# Interface edits in a minibinder designed against an Actinomycetes HIT family protein

The target is a HIT family protein from Actinomycetes, with this sequence: MTDPRMPMSGGVRTDSPEARPEPCLFCDRTRHRILCESANWYVRHDAYAANPGHVELVTKRHVVSLFDLDGAESAELYGVLLYARRLLVAELGAEPDGWTIGVNDGRAAGRSIDHLHVHLIPRWHGDVPDPRGGIRQCVPNCNPDAWAAATPDALAVDHPKETP

The starting design is an 80-residue minibinder: RGYRDLPAVRSADGRIRIPAVLFELRSARGDVKYLVVVRLRTEDDDGDVRSRLYLIYTADRDEAIRRARELQRRLLAEAQ

Computed backbone of the complex, before any changes:
Amino acid sequence: MTDPRMPMSGGVRTDSPEARPEPCLFCDRTRHRILCESANWYVRHDAYAANPGHVELVTKRHVVSLFDLDGAESAELYGVLLYARRLLVAELGAEPDGWTIGVNDGRAAGRSIDHLHVHLIPRWHGDVPDPRGGIRQCVPNCNPDAWAAATPDALAVDHPKETP
Amino acid sequence: RGYRDLPAVRSADGRIRIPAVLFELRSARGDVKYLVVVRLRTEDDDGDVRSRLYLIYTADRDEAIRRARELQRRLLAEAQ
């Protein structure tokens, strides 16, 4: 028999054991080097940066999934992203050649901390041997050579050539 | 490129600086919205810098600028 006593939403919900998770690394902003913050987000430098200038946009509220953002958090996300990028360009002294932006939403996607963080990763030509596919490279069927073979001219692809 | 820096304000001692930037955002239907980001940059006696961002969305460019200038003035007064 499970306990169905979930209270209605509204007000501060501080009396439930389920509302008091174990200490979350991302809930404690004092543990991080902060680039900037807004009402609902802070932007931290990654401690194990994938490239120079790698940061994450982190919700101040303990939100796990991107799909659980509220309206105020959602309204701020793009603007914080835009401004964080301009601050990073200033810190780097030049604009990177590109950016990888993403969320590992769920353990199956490789999330290791159950608190939403949106990666913003500067990219340079040559930082990997073959950047084609981008984030597709983290899943099994990334095959940019198949696209190149199937699309010799951008206007000609209706029926991919079948092999004999 | 789709942005413009607005004049910043600062305190007399330089410890408070409040730049702002206006972004033009265009929808698929051709509608234009404006986002202004106002940055409250404060430097304490130890040289530590904090940056707090304030976001203003409007459909009207002149309103975006007016609200940004008012916010800069208010933030400067409150932070001193």

The site combines a target strand carrying Cys36 and Glu37 with a helical surface running from Ala75 to Leu87. In the starting design, Ser51 and Leu53 of the binder's fourth strand form backbone hydrogen bonds with target Glu37. Binder Val21, Phe23, Val37, Arg39, Leu53, Leu55 and Tyr57 lie against the helix, while binder Asp5 and Arg50 form salt bridges with target Arg86 and Glu37, respectively.

All structures and outcomes here are computed from models of the interface, and none is measured. Each variant is made from and compared with the current lead, initially the starting design.

## 1. Pro19 to Val

Changing proline 19 to valine gives a far poorer predicted binder. Pro19 sits in a binder loop and only grazes target Tyr83, yet the variant cannot be placed on the target with confidence. So slight a contact does not explain the loss, although the rigid proline ring may help to shape the loop.

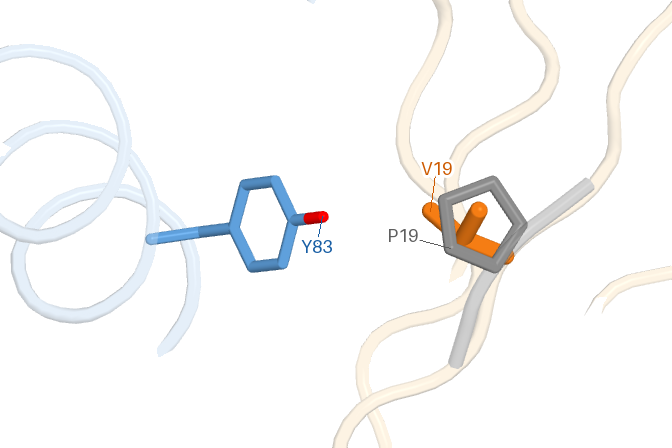
Pro19 to Val is shown near target Tyr83, with the old side chain gray, the new one orange and target residues blue. Here and below, any dashes link polar atoms that lie close in one sampled model; the text counts only contacts that most of the models share.

## 2. Asp5 to Glu

Editing aspartate 5 to glutamate makes the design a poorer predicted binder. Asp5, on the binder's first strand, forms a salt bridge with target Arg86. Glutamate, longer by one methylene group, keeps that bridge and also rests against the arginine, so the contacts offer no clear reason for the decline.

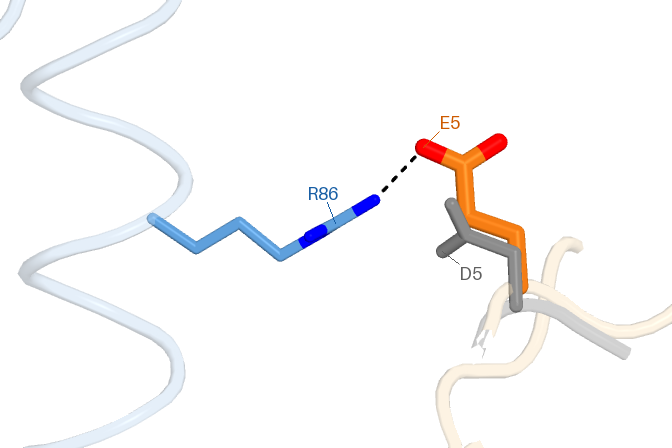
Asp5 to Glu is shown with target Arg86.

## 3. Arg41 to Glu and Ser51 to Ile

This variant combines arginine 41 to glutamate with serine 51 to isoleucine and is a much poorer predicted binder. In the current lead, Arg41 on the third strand has no persistent target contact, whereas Ser51 lies against target Cys36 and pairs with the backbone of Glu37. The variant has no reliable binding position. A branched side chain may crowd the paired strands, but its effect cannot be separated from that of the charge reversal.

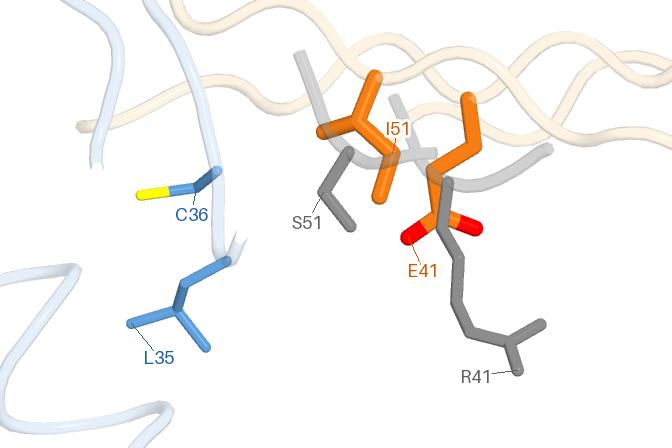
Ser51 to Ile and Arg41 to Glu appear with target Leu35 and Cys36.

## 4. Phe23 to Met and Ser51 to His

Together, phenylalanine 23 to methionine and serine 51 to histidine yield a far poorer predicted binder. Met23, on the binder's second strand, inherits the contact with target Leu82, and His51 keeps those with target Cys36 and Glu37. The binder shifts, however, and its Val21, Arg52 and Leu55 lose contact with target Arg86, Ser38 and Val80, respectively. This wider loosening may account for the result, and either edit could cause it.

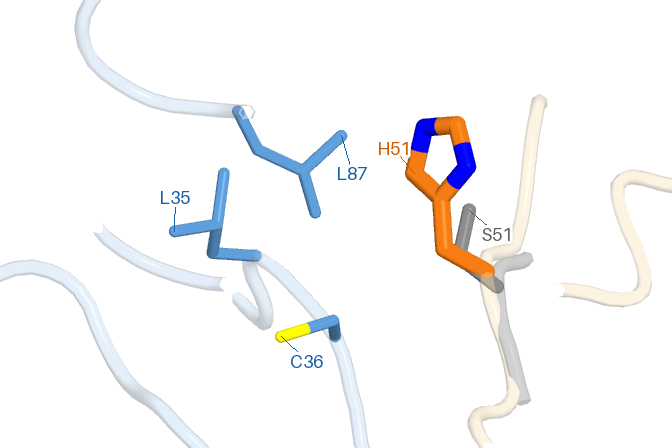
Ser51 to His is shown with target Leu35, Cys36 and Leu87.

## 5. Ser51 to Arg

On its own, serine 51 to arginine produces a far poorer predicted binder. Where serine sits against target Cys36 and bonds to the Glu37 backbone, arginine leaves the binder without a dependable placement. Arginine can in principle make the same backbone bonds, which suggests that its bulk or charge is unsuited to this strand pairing.

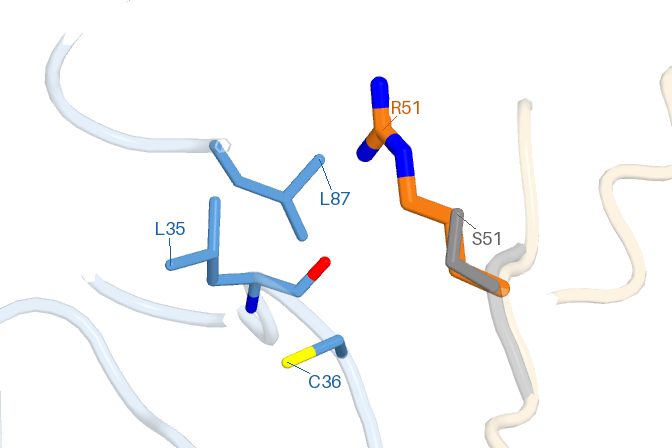
Ser51 to Arg is shown with target Leu35, Cys36 and Leu87, with the variant overlaid on the earlier design's pose.

## 6. Phe23 to Tyr and Tyr57 to Phe

Pairing phenylalanine 23 to tyrosine with tyrosine 57 to phenylalanine results in a much poorer predicted binder. Originally, binder Phe23 touches target Leu82, and Tyr57 rests on target Ala75 and hydrogen bonds to its backbone. Neither new residue holds a stable contact, the binder moves, and its Leu55 parts from target Val80. Removing the hydroxyl that bonds to Ala75 is a plausible cause, though this variant does not isolate it.

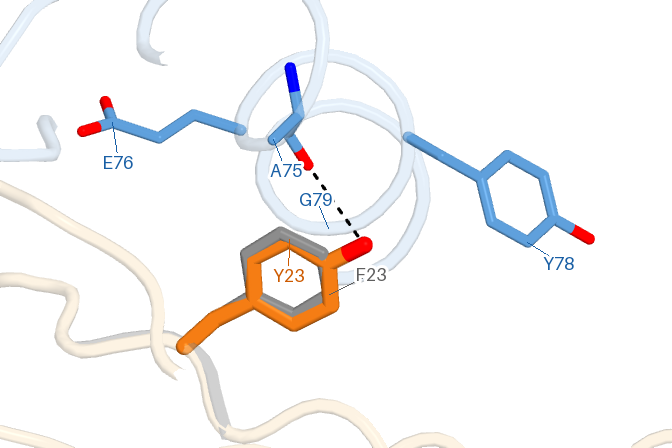
Phe23 to Tyr is shown with target Ala75, Glu76, Tyr78 and Gly79, with the old binder overlaid on the new pose.

## 7. Ser51 to Pro and Leu53 to Asn

With serine 51 to proline and leucine 53 to asparagine, the design becomes a far poorer predicted binder. Both original residues pair with the backbone of target Glu37, and Leu53 also nestles against target Cys36, Glu37 and Tyr83. The variant docks differently, with Pro51 making no lasting contact and Asn53 hydrogen bonding to target Tyr78. Proline lacks a backbone NH and fits strands badly, while asparagine replaces a nonpolar surface with a polar one, so either could undo the original arrangement.

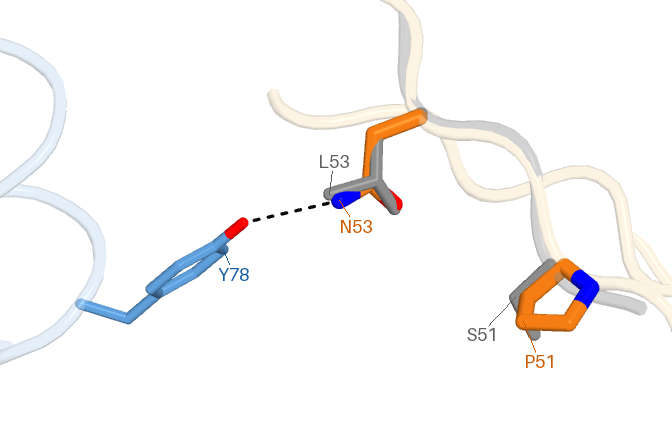
Leu53 to Asn and Ser51 to Pro appear with target Tyr78, with the old binder superimposed on the new pose.

## 8. Phe23 to Tyr and Leu35 to Phe

The binder edits phenylalanine 23 to tyrosine and leucine 35 to phenylalanine give a much poorer predicted binder. Tyr23 retains the contact with target Leu82, and Phe35, on the third strand, presses on target Gly79 and Leu82, which leucine only brushes. Binder Leu25 and Val37 gain contacts with target Tyr78 and Gly79, respectively, while binder Leu55 loses target Val80. The added contacts do not explain the decline; the loss at Val80 may matter more.

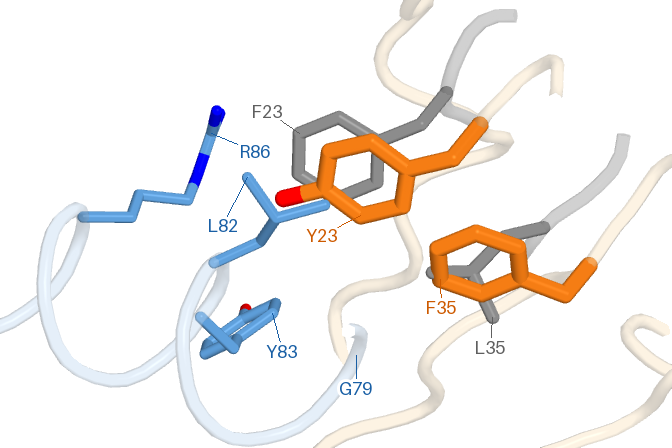
Leu35 to Phe and Phe23 to Tyr are shown with target Gly79, Leu82, Tyr83 and Arg86.

## 9. Leu55 to Phe

Changing leucine 55 to phenylalanine gives a better predicted binder, which replaces the starting design as the current lead. Leu55, on the fourth strand, covers target Glu76, Gly79 and Val80. Phenylalanine keeps these contacts and reaches target Ser38, which binder Arg52 no longer touches. Because glycine has no side chain, the helix probably offers a hollow that the aromatic ring fills more completely.

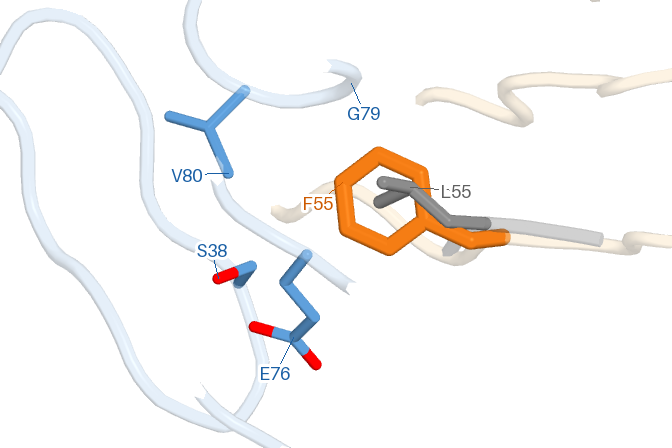
Leu55 to Phe is shown with target Ser38, Glu76, Gly79 and Val80.

## 10. Phe55 to Thr

Editing phenylalanine 55 to threonine leaves a far poorer predicted binder. The ring spans target Ser38, Glu76, Gly79 and Val80, whereas threonine only skims Glu76. Binder Leu35 and Val37 now meet target Gly79, and binder Leu53 meets target Val80, but these gains apparently cannot replace a large nonpolar side chain at position 55.

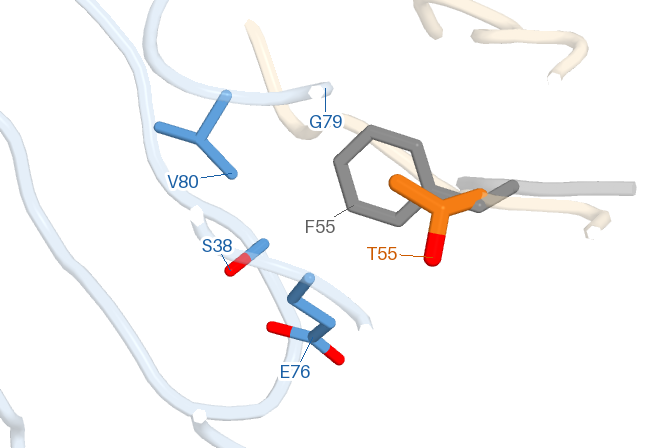
Phe55 to Thr appears with target Ser38, Glu76, Gly79 and Val80.

## 11. Asp5 to Glu and Phe23 to Tyr

The variant carrying aspartate 5 to glutamate and phenylalanine 23 to tyrosine is a better predicted binder, and both edits join Phe55 in the current lead. Glu5 preserves the salt bridge to target Arg86 and adds close contact with it, while Tyr23 stays against target Leu82.

Glu5 alone is unfavorable in variant 2, and Tyr23 occurs in the unfavorable variants 6 and 8. The gain may therefore depend on their combination or on Phe55. The contacts do not settle this, and neither edit can take the credit alone.

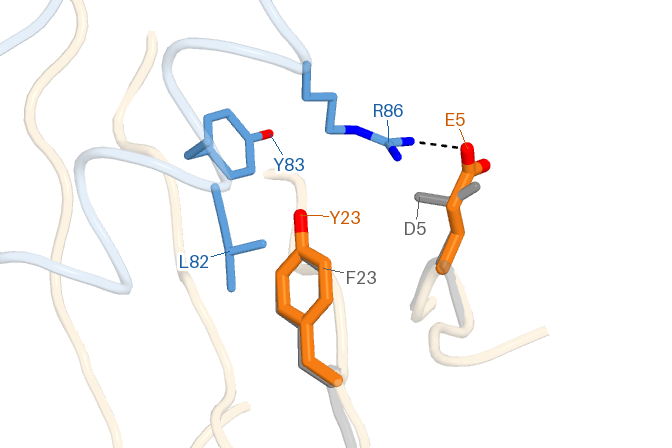
Phe23 to Tyr and Asp5 to Glu are shown with target Leu82, Tyr83 and Arg86.

## 12. Ser51 to Arg

Applied to the current lead, serine 51 to arginine again makes a far poorer predicted binder. Serine's fit against target Cys36 and Glu37 gives way to an uncertain placement of the whole binder. The edits adopted since variant 5 do not rescue arginine, which supports a local preference for a small residue.

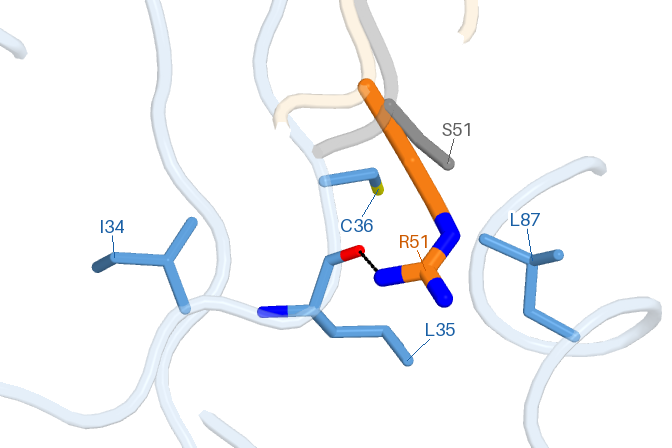
Ser51 to Arg is shown with target Ile34, Leu35, Cys36 and Leu87.

## 13. Leu53 to Phe

Leucine 53 to phenylalanine produces a much poorer predicted binder. Leu53 links both parts of the site, touching target Cys36 and Glu37 on the strand and Tyr83 on the helix while bonding to the Glu37 backbone. With phenylalanine, no trustworthy binding arrangement emerges. Unlike the space at position 55, this one may be too tight for a rigid ring.

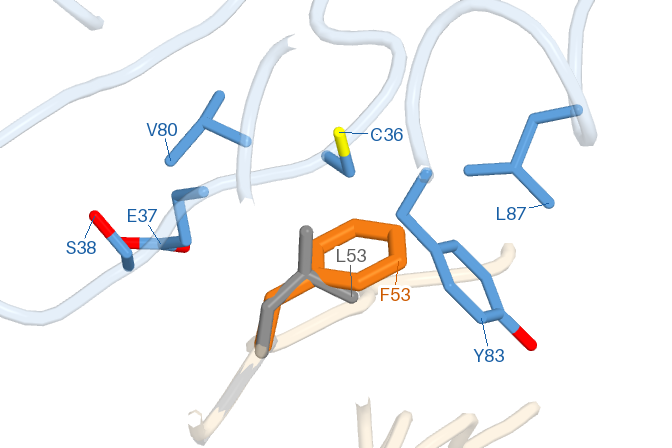
Leu53 to Phe appears with target Cys36, Glu37, Ser38, Val80, Tyr83 and Leu87, with the variant overlaid on the earlier design's pose.

## 14. Val37 to Ala

Changing valine 37 to alanine yields a poorer predicted binder. Both residues touch target Tyr83 from the binder's third strand, but with alanine, binder Phe55 loses its contact with target Ser38. Valine's extra bulk may help to seat the sheet against the helix.

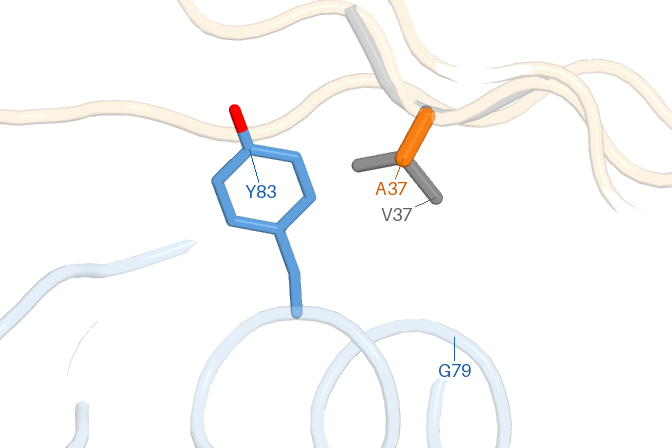
Val37 to Ala is shown with target Gly79 and Tyr83.

## 15. Tyr57 to Met

After the edit of tyrosine 57 to methionine, the design is a far poorer predicted binder. In the current lead, Tyr57 on the fourth strand hydrogen bonds to the backbone of target Ala75. Methionine has no equivalent donor and makes no consistent contact. Together with variant 6, this suggests that the hydroxyl anchors this end of the interface.

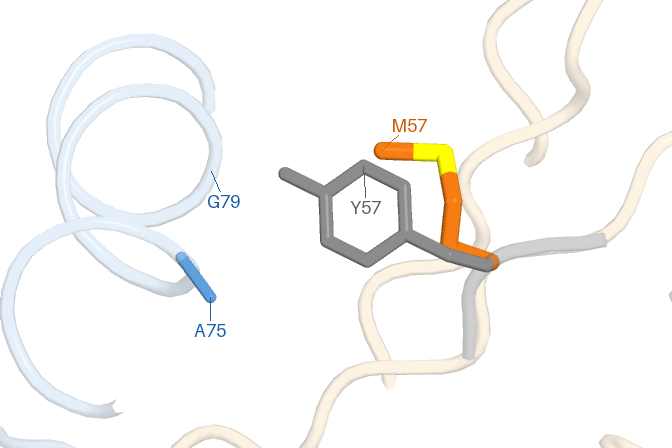
Tyr57 to Met appears with target Ala75 and Gly79.

## 16. Arg39 to Glu

Editing arginine 39 to glutamate gives a better predicted binder, which becomes the current lead. Arg39, on the third strand, leans against target Tyr83. Glutamate maintains that contact and adds a hydrogen bond to the same residue. A carboxylate is a good acceptor for a tyrosine hydroxyl, which plausibly explains the gain.

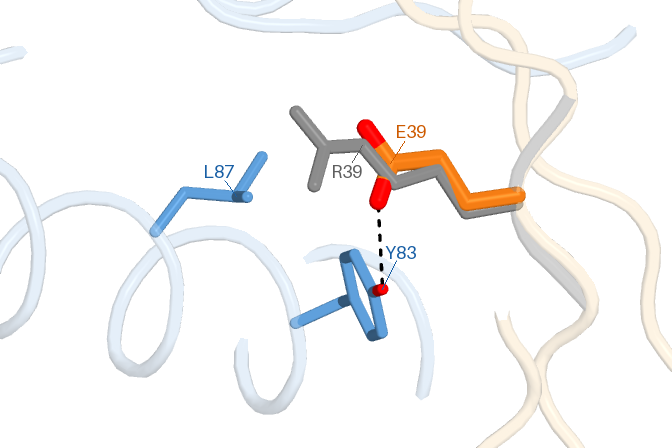
Arg39 to Glu is shown with target Tyr83 and Leu87.

## The final design and what the target favors

Variant 16 is the best design overall. It carries Glu5, Tyr23, Glu39 and Phe55, has a confidently modelled interface, and is a far better predicted binder than the starting design.

Its sequence is: RGYRELPAVRSADGRIRIPAVLYELRSARGDVKYLVVVELRTEDDDGDVRSRLYFIYTADRDEAIRRARELQRRLLAEAQ

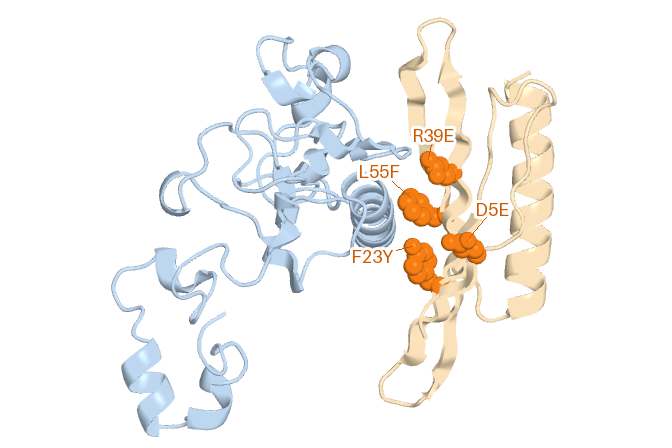
The final complex is shown with the target pale blue, the binder pale orange and the side chains that differ from the start as orange spheres.

The predictions favor a binder whose fourth strand pairs with the backbone of target Glu37 while its sheet covers the neighboring helix. Along that strand, they favor a small serine at 51, leucine at 53, a large aromatic side chain at 55 over target Gly79 and Val80, and tyrosine at 57 to bond with the target's Ala75 backbone. Around target Tyr83, they prefer valine to alanine at binder position 37 and a hydrogen-bonding glutamate to arginine at 39.

Binder Glu5 and Tyr23, facing target Arg86 and Leu82, are supported only as a pair alongside Phe55. Binder Val21, Arg50 and Arg52 also contact the target but remain untested, as does the effect of Arg52 lying near the like-charged target Lys60.

The predictions argue against arginine at binder position 51, phenylalanine at 53, threonine at 55, methionine at 57 and valine in place of the loop proline at 19. Isoleucine, histidine and proline at 51 and asparagine at 53 also look unfavorable, although each appears only with another edit. Added contacts alone are not enough: the variants favored here add them while preserving the strand pairing and the fit against the helix.